# Fitting an antibody to the helices and loops of a neutral protease

The target, a neutral protease from Bacillales, offers a chemically mixed site. Its helices carry positive and negative charges close together, while neighboring loops present aromatic rings and exposed backbone. An antibody Fv has to cover the greasy parts while providing partners for the polar groups it takes away from water.

Target sequence: MTDFSSDLVYQYESGALNEAISDIFGTLAEFHDNNDPDFEIGEDIYTPNTAGDALRSMSDPTKYGDPDHYSVRYTGTSDNGGVHINSGIINKAAYLLSEGGTHYGVSVPGVGTDKMGAIFYRANTVYFTSSTNFSQARAGLVQAAKDLYGSASAEVNAVNKAFDAVGVY

Starting Fv: VH: DVQLQESGPSLVKPSQTLSLTCSVTGDSIDNNLWSWIRKFPGNRLEYMGYVLGEGGTDYNPSLKSRISITRDTSKNQYYLDLNSVTTEDTATYYCANGQLDYWGQGTLVTVSA VL: DIVLTQSPATLSVTPGNSVSLSCRASQSVNDLLHWYQQKSHESPRLLIKYADDLESGIPSRFSGSGSGTDFTLSINSVETEDFGMYFCQQRTNFLATFGGGTKLEIK

In silico complex, binder last:
Amino acid sequence: MTDFSSDLVYQYESGALNEAISDIFGTLAEFHDNNDPDFEIGEDIYTPNTAGDALRSMSDPTKYGDPDHYSVRYTGTSDNGGVHINSGIINKAAYLLSEGGTHYGVSVPGVGTDKMGAIFYRANTVYFTSSTNFSQARAGLVQAAKDLYGSASAEVNAVNKAFDAVGVY
Amino acid sequence: DVQLQESGPSLVKPSQTLSLTCSVTGDSIDNNLWSWIRKFPGNRLEYMGYVLGEGGTDYNPSLKSRISITRDTSKNQYYLDLNSVTTEDTATYYCANGQLDYWGQGTLVTVSA
Amino acid sequence: DIVLTQSPATLSVTPGNSVSLSCRASQSVNDLLHWYQQKSHESPRLLIKYADDLESGIPSRFSGSGSGTDFTLSINSVETEDFGMYFCQQRTNFLATFGGGTKLEIK
């Protein structure tokens, strides 16, 4: 049982987390195959132009109207509670973790795509469940970084900074 | 280095609006998340809320019917408005950044008739 | 809301001795627990972030430990400039909350 007493809230954020994981690992596969990939998510040619399949950016979600901070998240019911919209928040954190940057005054040291990928892969396979919300995802990613690199590592600090930057606590 | 400075009245009458300004130097207000915190007599700290440099806000639920935090990027300032104050709103008010590692010096506001 | 309970409320210590300050959360805050010092007539100063990460410029006699609900700030060999208020702080949504504080005073 969750601490929040609202399964609907977890479904909305858990859906957006699942969409972000798809974007993250799709992007990482592009890095593996392409040597000069970007953090832009293209339109799927097998899904006609619908609002749910619009272009996304991990480096700047607001380029396509998606939130880059939890305080400006979509709270409506469209798009299954905004799963393709609020995924921008997790995508931005993954981008910052990989590439670094300063976002809303938080400086995030980048750890590179390989380490970002390893952290997300471990969290997704060991710690995430079908109902994981954003706060729980952060906890799982921090623990994954601890498992891989040690509790006092630069990688743990980078995960904490990345999620602070997007307002997910 | 980022510096924050609170300004505004030190005395406000009950039922009025408490209005404070935080002036930020050493960084652009667009580039951070900006907070208001207050410390009551007896040393209790309460986080009041924040504004993003681009305008998004979140407020403490205990205050959300009375509080507004806004900013003016051209002046590099952000503001606290707290409506319908009572003597229980007497506190030292601090501005701070989002990480809460840069704080203003604080300004005491007394609410009394 | 998450309630942070600090104990003891007041701690009297002779300089040179070591102390531990406790903060207990009403529910898990994972590692998202931070420690602040506030001396008389000063603003709060960040000491420890993420439970155990010493802030740059803070003396190494300060350390933090704990996870979940039970956290400790330790000061090894207290110095006279260490006297003042100590607060724990958490944020596990947008809402930051603070403990009631521990006053560290000279014995």

All structures here are computed, and each rise, fall or tie in binding is a calculation rather than a measurement. Numbering runs sequentially along each chain. Every variant is built on the baseline, the best design up to that point, and compared with it.

## The heavy-chain loops near His69 and Tyr104

The first substitution is heavy-chain Gly55 to Arg, at a CDR-H2 position with no lasting target contact. Computed binding goes up, and this becomes the baseline. The arginine forms a salt bridge with the target's Asp68, hydrogen bonds to Tyr104 and lies against both that ring and Val72. Its length probably brings unused surface within reach, outweighing contacts lost by heavy-chain Tyr50 and Glu54.

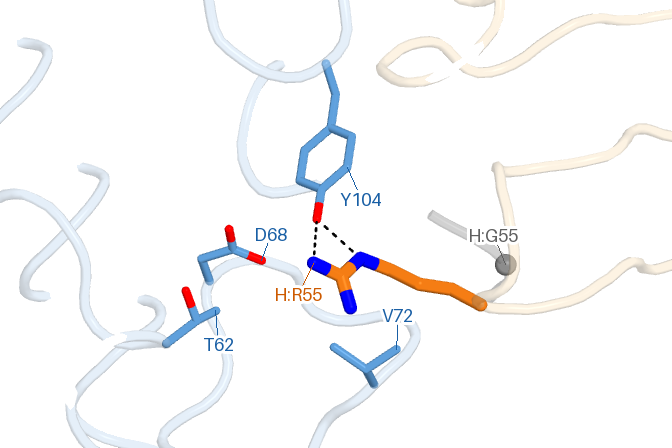
Heavy-chain Gly55 to Arg near Asp68, Val72 and Tyr104, with the old residue gray, the new one orange and the target blue. Dashes in these pictures mark polar contacts in a single prediction; the text counts only contacts that most of the models share.

Next, heavy-chain Leu33 to Val is paired with heavy-chain Thr57 to Lys. The leucine only grazes the target's Tyr104, and the threonine has no regular partner. Computed binding rises again, so both are kept. The new side chains make only faint contacts, but light-chain Lys49 gains a salt bridge to the target's Asp164, while heavy-chain Arg55 leaves Asp68 and Tyr104. The benefit may come from the whole Fv settling differently, and neither substitution can be credited alone.

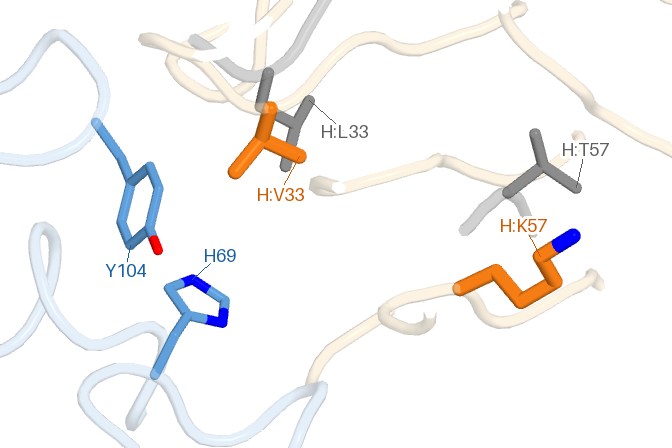
Heavy-chain Leu33 to Val and Thr57 to Lys, with the target's His69 and Tyr104.

## Around the target's Tyr169

Heavy-chain Gly98 to Arg comes with light-chain Phe94 to Gly. The CDR-H3 glycine has no stable contact, and the CDR-L3 phenylalanine rests on the target's Gly167. Computed binding goes down. Arg98 reaches the target's Tyr169, Gly94 just brushes it, and the Lys49 salt bridge disappears. Either added bulk or the missing ring could be responsible.

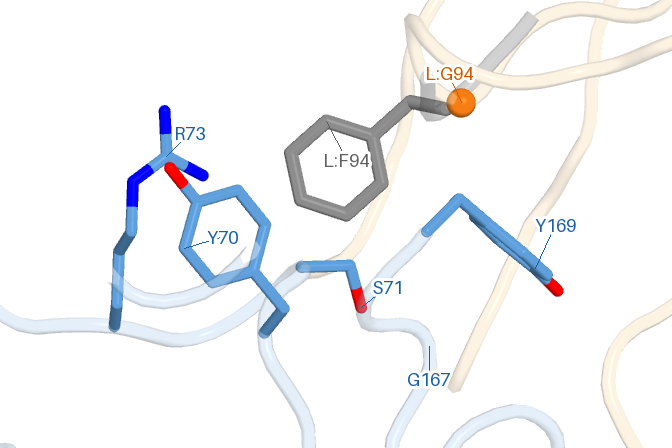
Light-chain Phe94 to Gly, with target residues including Gly167 and Tyr169.

Light-chain Phe94 to Gly is then tried alone, again removing the ring beside Gly167. Computed binding holds about steady, and the baseline stays. The Lys49 bridge is lost here too, so both it and the ring look dispensable. That points to Arg98 as the previous variant's problem, perhaps through crowding or a poorly paired charge.

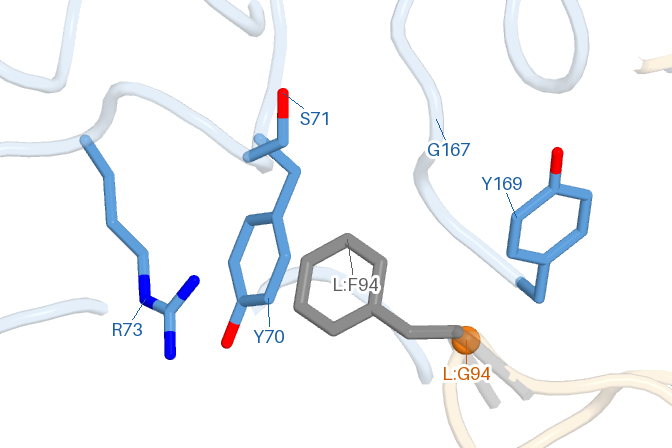
Light-chain Phe94 to Gly on its own, near the target's Gly167 and Tyr169.

Another variant combines heavy-chain Asn32 to Met with light-chain Arg91 to Tyr. The asparagine lies against the target's Tyr104, and the arginine touches and hydrogen bonds to Tyr169. The result is a drop in computed binding. Met32 covers Tyr104 and Gly105, while Tyr91 contacts Tyr169 and hydrogen bonds to Asp164. These reasonable-looking contacts do not explain the decline.

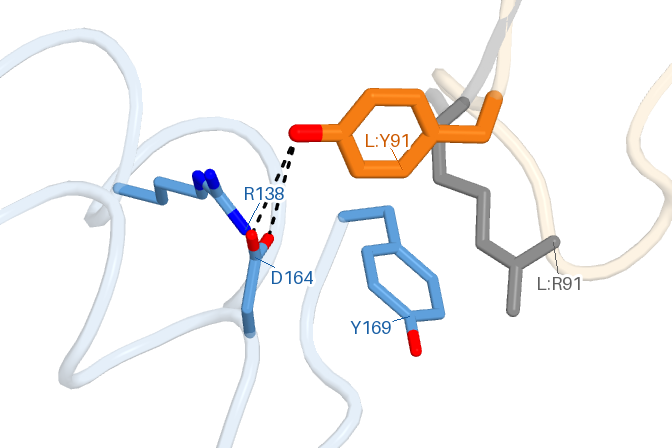
Light-chain Arg91 to Tyr among the target's Arg138, Asp164 and Tyr169.

Light-chain Leu32 to Gln now joins light-chain Phe94 to Gly. The leucine, in CDR-L1, sits against the target's Arg138 and Tyr169, and the phenylalanine against Gly167. Computed binding is essentially unchanged, and neither substitution is adopted. Glutamine keeps both of leucine's neighbors, suggesting that a polar side chain of sufficient reach can serve here.

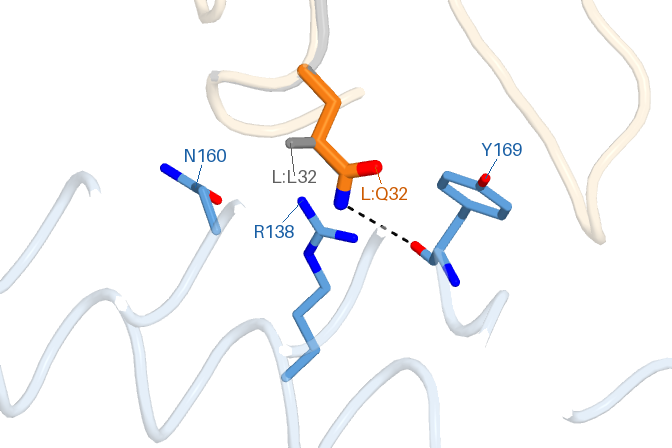
Light-chain Leu32 to Gln beside the target's Arg138, Asn160 and Tyr169.

The same light-chain pair, Leu32 to Gln and Phe94 to Gly, returns with heavy-chain Tyr50 to Ser, which removes a ring touching the target's Ser71. Computed binding goes up, and all three enter the baseline. Ser50 has no steady partner, but Gln32 now hydrogen bonds to the backbone of Tyr169, and heavy-chain Arg55 to that of Val72. Light-chain Arg91 gives up its hydrogen bond to Tyr169. Since the pair alone was neutral, the serine makes the difference in this setting, possibly by leaving room for a better fit.

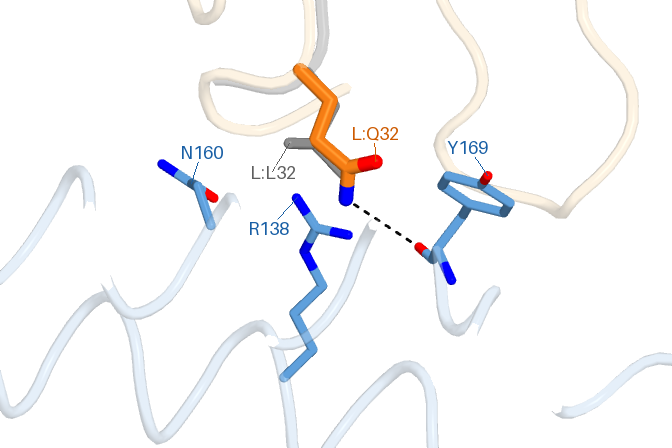
Light-chain Leu32 to Gln in the variant with heavy-chain Ser50, near the target's Arg138, Asn160 and Tyr169.

## The helical face

In CDR-L2, light-chain Asp53 to Ser replaces a side chain that hydrogen bonds to the target's Asn157. Computed binding barely moves, so the aspartate stays. Serine makes no lasting contact, and heavy-chain Gln99 also loses its hydrogen bond to Asp164. Neither bond seems essential, perhaps because water can substitute.

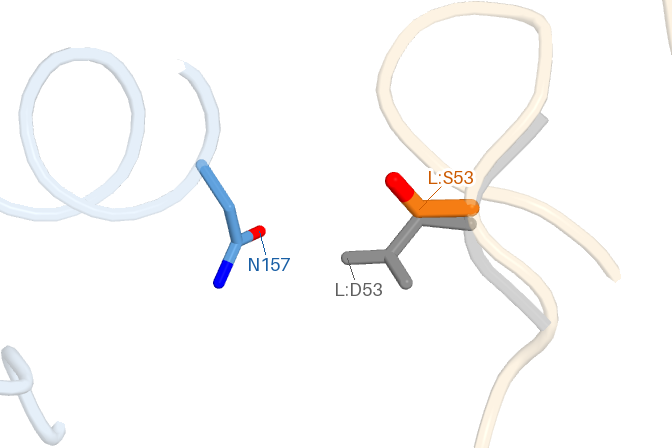
Light-chain Asp53 to Ser opposite the target's Asn157.

Heavy-chain Gln99 to Met is tested with light-chain Asp31 to Phe and Gln32 to Asn. In the baseline, Gln99 touches the target's Val106 and hydrogen bonds to Asp164, Asp31 forms a salt bridge with Lys146, and Gln32 spans Arg138 and Tyr169. Computed binding falls steeply. Met99 keeps the packing without the hydrogen bond, Phe31 meets Lys146 without balancing its charge, and the shorter Asn32 hardly reaches its neighbors. Several polar pairings vanish together, which likely accounts for the fall.

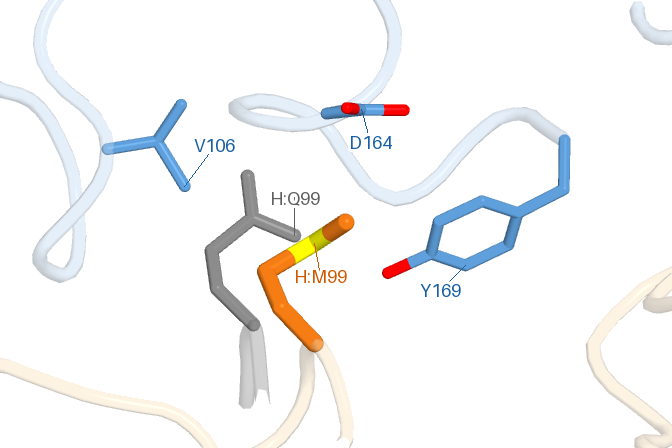
Heavy-chain Gln99 to Met, with the target's Val106, Asp164 and Tyr169.

The next variant takes just heavy-chain Gln99 to Met and light-chain Gln32 to Asn, replacing the partners of Asp164 and the Tyr169 backbone. Computed binding goes down, though less severely. Both hydrogen bonds are again absent, and the cost cannot be divided between the substitutions. The comparison does implicate Phe31 in the steeper fall, suggesting that the target's Lys146 prefers an acidic partner.

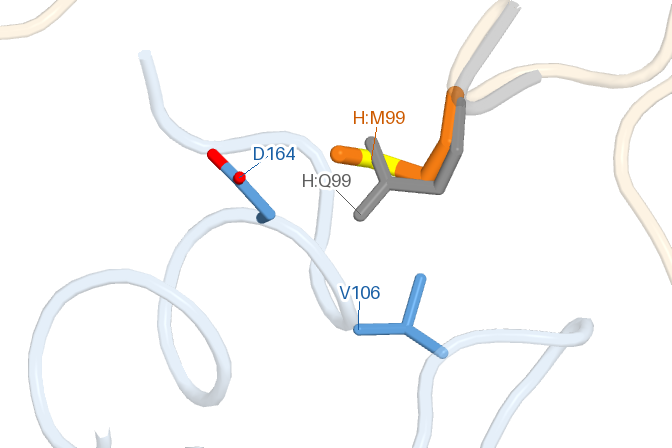
Heavy-chain Gln99 to Met between the target's Val106 and Asp164.

## Both flanks of the site

Heavy-chain Asn31 to Gly accompanies heavy-chain Leu52 to Tyr. Asn31 makes a backbone-to-backbone hydrogen bond with the target's Gly105, and Leu52 nestles against His69 and Tyr104. Computed binding drops sharply. Gly31 bonds to the Tyr104 backbone instead, Tyr52 trades Tyr104 for Ser71, and heavy-chain Arg55 loses Val72. A larger ring or a more flexible backbone may be displacing these loops.

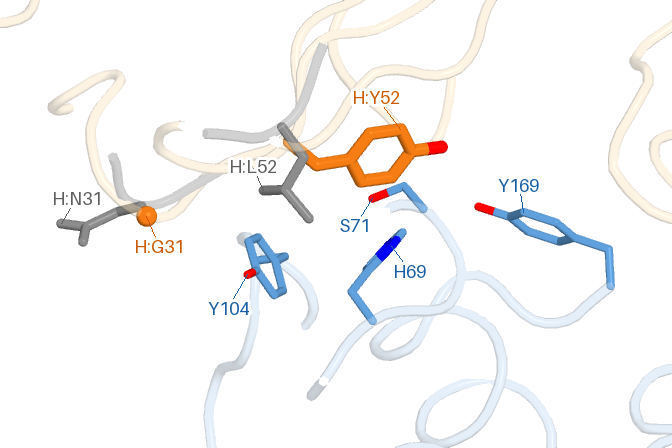
Heavy-chain Leu52 to Tyr and Asn31 to Gly, with target residues including His69, Ser71 and Tyr104.

Heavy-chain Gly56 to Asn is combined with light-chain Tyr50 to Arg. The glycine skims the target's Ser71 and Val72, while the tyrosine lies across Asn160, Lys161 and Asp164, hydrogen bonding to the last. Down goes computed binding. Asn56 contacts Val72 as Arg55 loses it, and Arg50 ends up near the target's Arg138 without tyrosine's bond to Asp164. Charge repulsion is a plausible cause, though both flanks change.

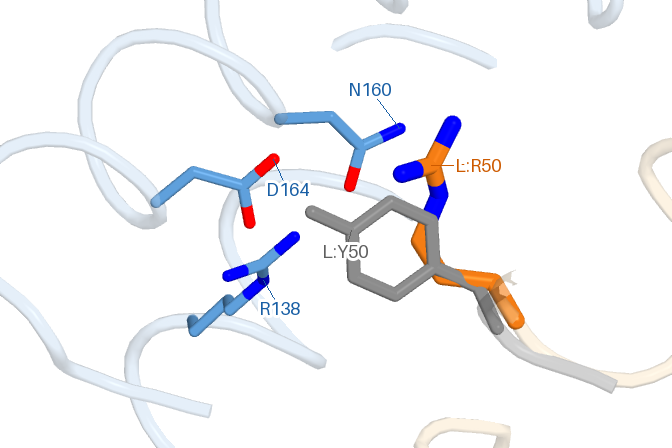
Light-chain Tyr50 to Arg near the target's Arg138, Asn160 and Asp164, with the old binder laid onto the new pose.

Heavy-chain Asn32 to Gly and Gln99 to Pro alter residues touching the target's Tyr104 and its Val106 and Asp164, respectively. Computed binding declines. Gly32 scarcely meets Tyr104, Pro99 retains only Val106, and light-chain Lys49 loses Asp164 and sits near the like-charged Lys161. Thinner coverage on both flanks may be the cost.

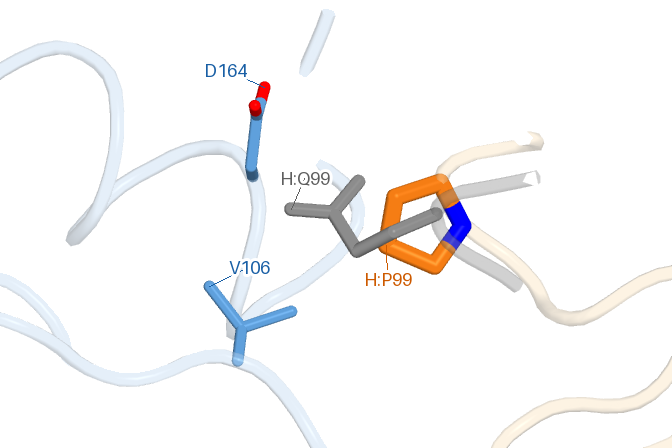
Heavy-chain Gln99 to Pro beside the target's Val106 and Asp164.

Heavy-chain Leu52 to Tyr reappears with light-chain Thr92 to Asn. The leucine contacts the target's His69 and Tyr104, whereas the threonine lightly touches Ser135 and Tyr169. Computed binding goes down by a large margin. Asn92 is as peripheral as threonine, but Tyr52 again swaps Tyr104 for Ser71, and Arg55 loses its backbone hydrogen bond. The repeated pattern makes tyrosine the likely culprit, although it is never tested alone.

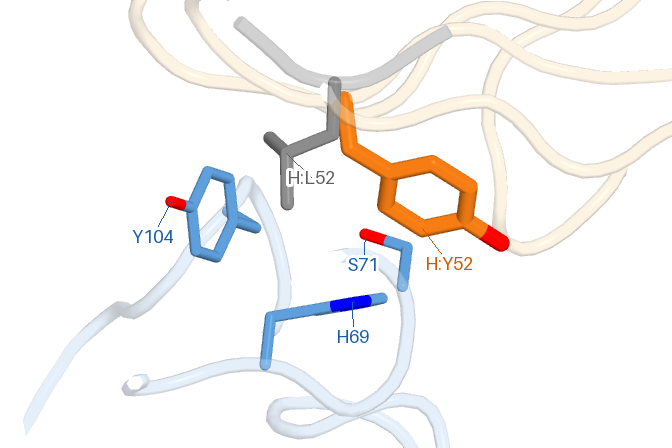
Heavy-chain Leu52 to Tyr, with the target's His69, Ser71 and Tyr104.

## What this target wants

The best design carries heavy-chain Val33, Ser50, Arg55 and Lys57 with light-chain Gln32 and Gly94. Its computed binding is far above the starting design's, and its interface is predicted with confidence.

Final Fv: VH: DVQLQESGPSLVKPSQTLSLTCSVTGDSIDNNVWSWIRKFPGNRLEYMGSVLGERGKDYNPSLKSRISITRDTSKNQYYLDLNSVTTEDTATYYCANGQLDYWGQGTLVTVSA VL: DIVLTQSPATLSVTPGNSVSLSCRASQSVNDQLHWYQQKSHESPRLLIKYADDLESGIPSRFSGSGSGTDFTLSINSVETEDFGMYFCQQRTNGLATFGGGTKLEIK

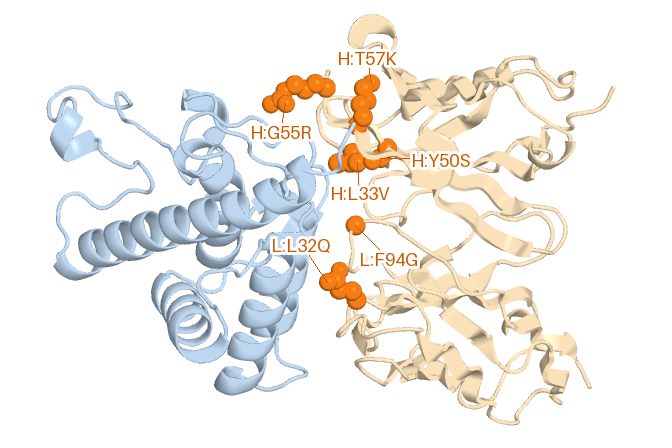
The final complex, with the target pale blue, the binder pale orange and side chains that differ from the start as orange spheres.

Along the target's loops, the predictions favor a compact hydrophobic residue at heavy-chain 52 against His69 and Tyr104, a long hydrogen-bond donor at 55 reaching Val72, and a small residue at 50. Heavy-chain Asn31 and Asn32 hold the Tyr104–Gly105 stretch.

On the helical side, they favor an acid at light-chain 31 for Lys146, glutamine at light-chain 32 reaching the Tyr169 backbone, and light-chain Tyr50 and heavy-chain Gln99 around Asp164. Light-chain 53 and 94 tolerate smaller side chains.

The clearest things to avoid are an aromatic ring at heavy-chain 52 or light-chain 31, arginine at heavy-chain 98 and, more tentatively, positive charge near the target's Arg138.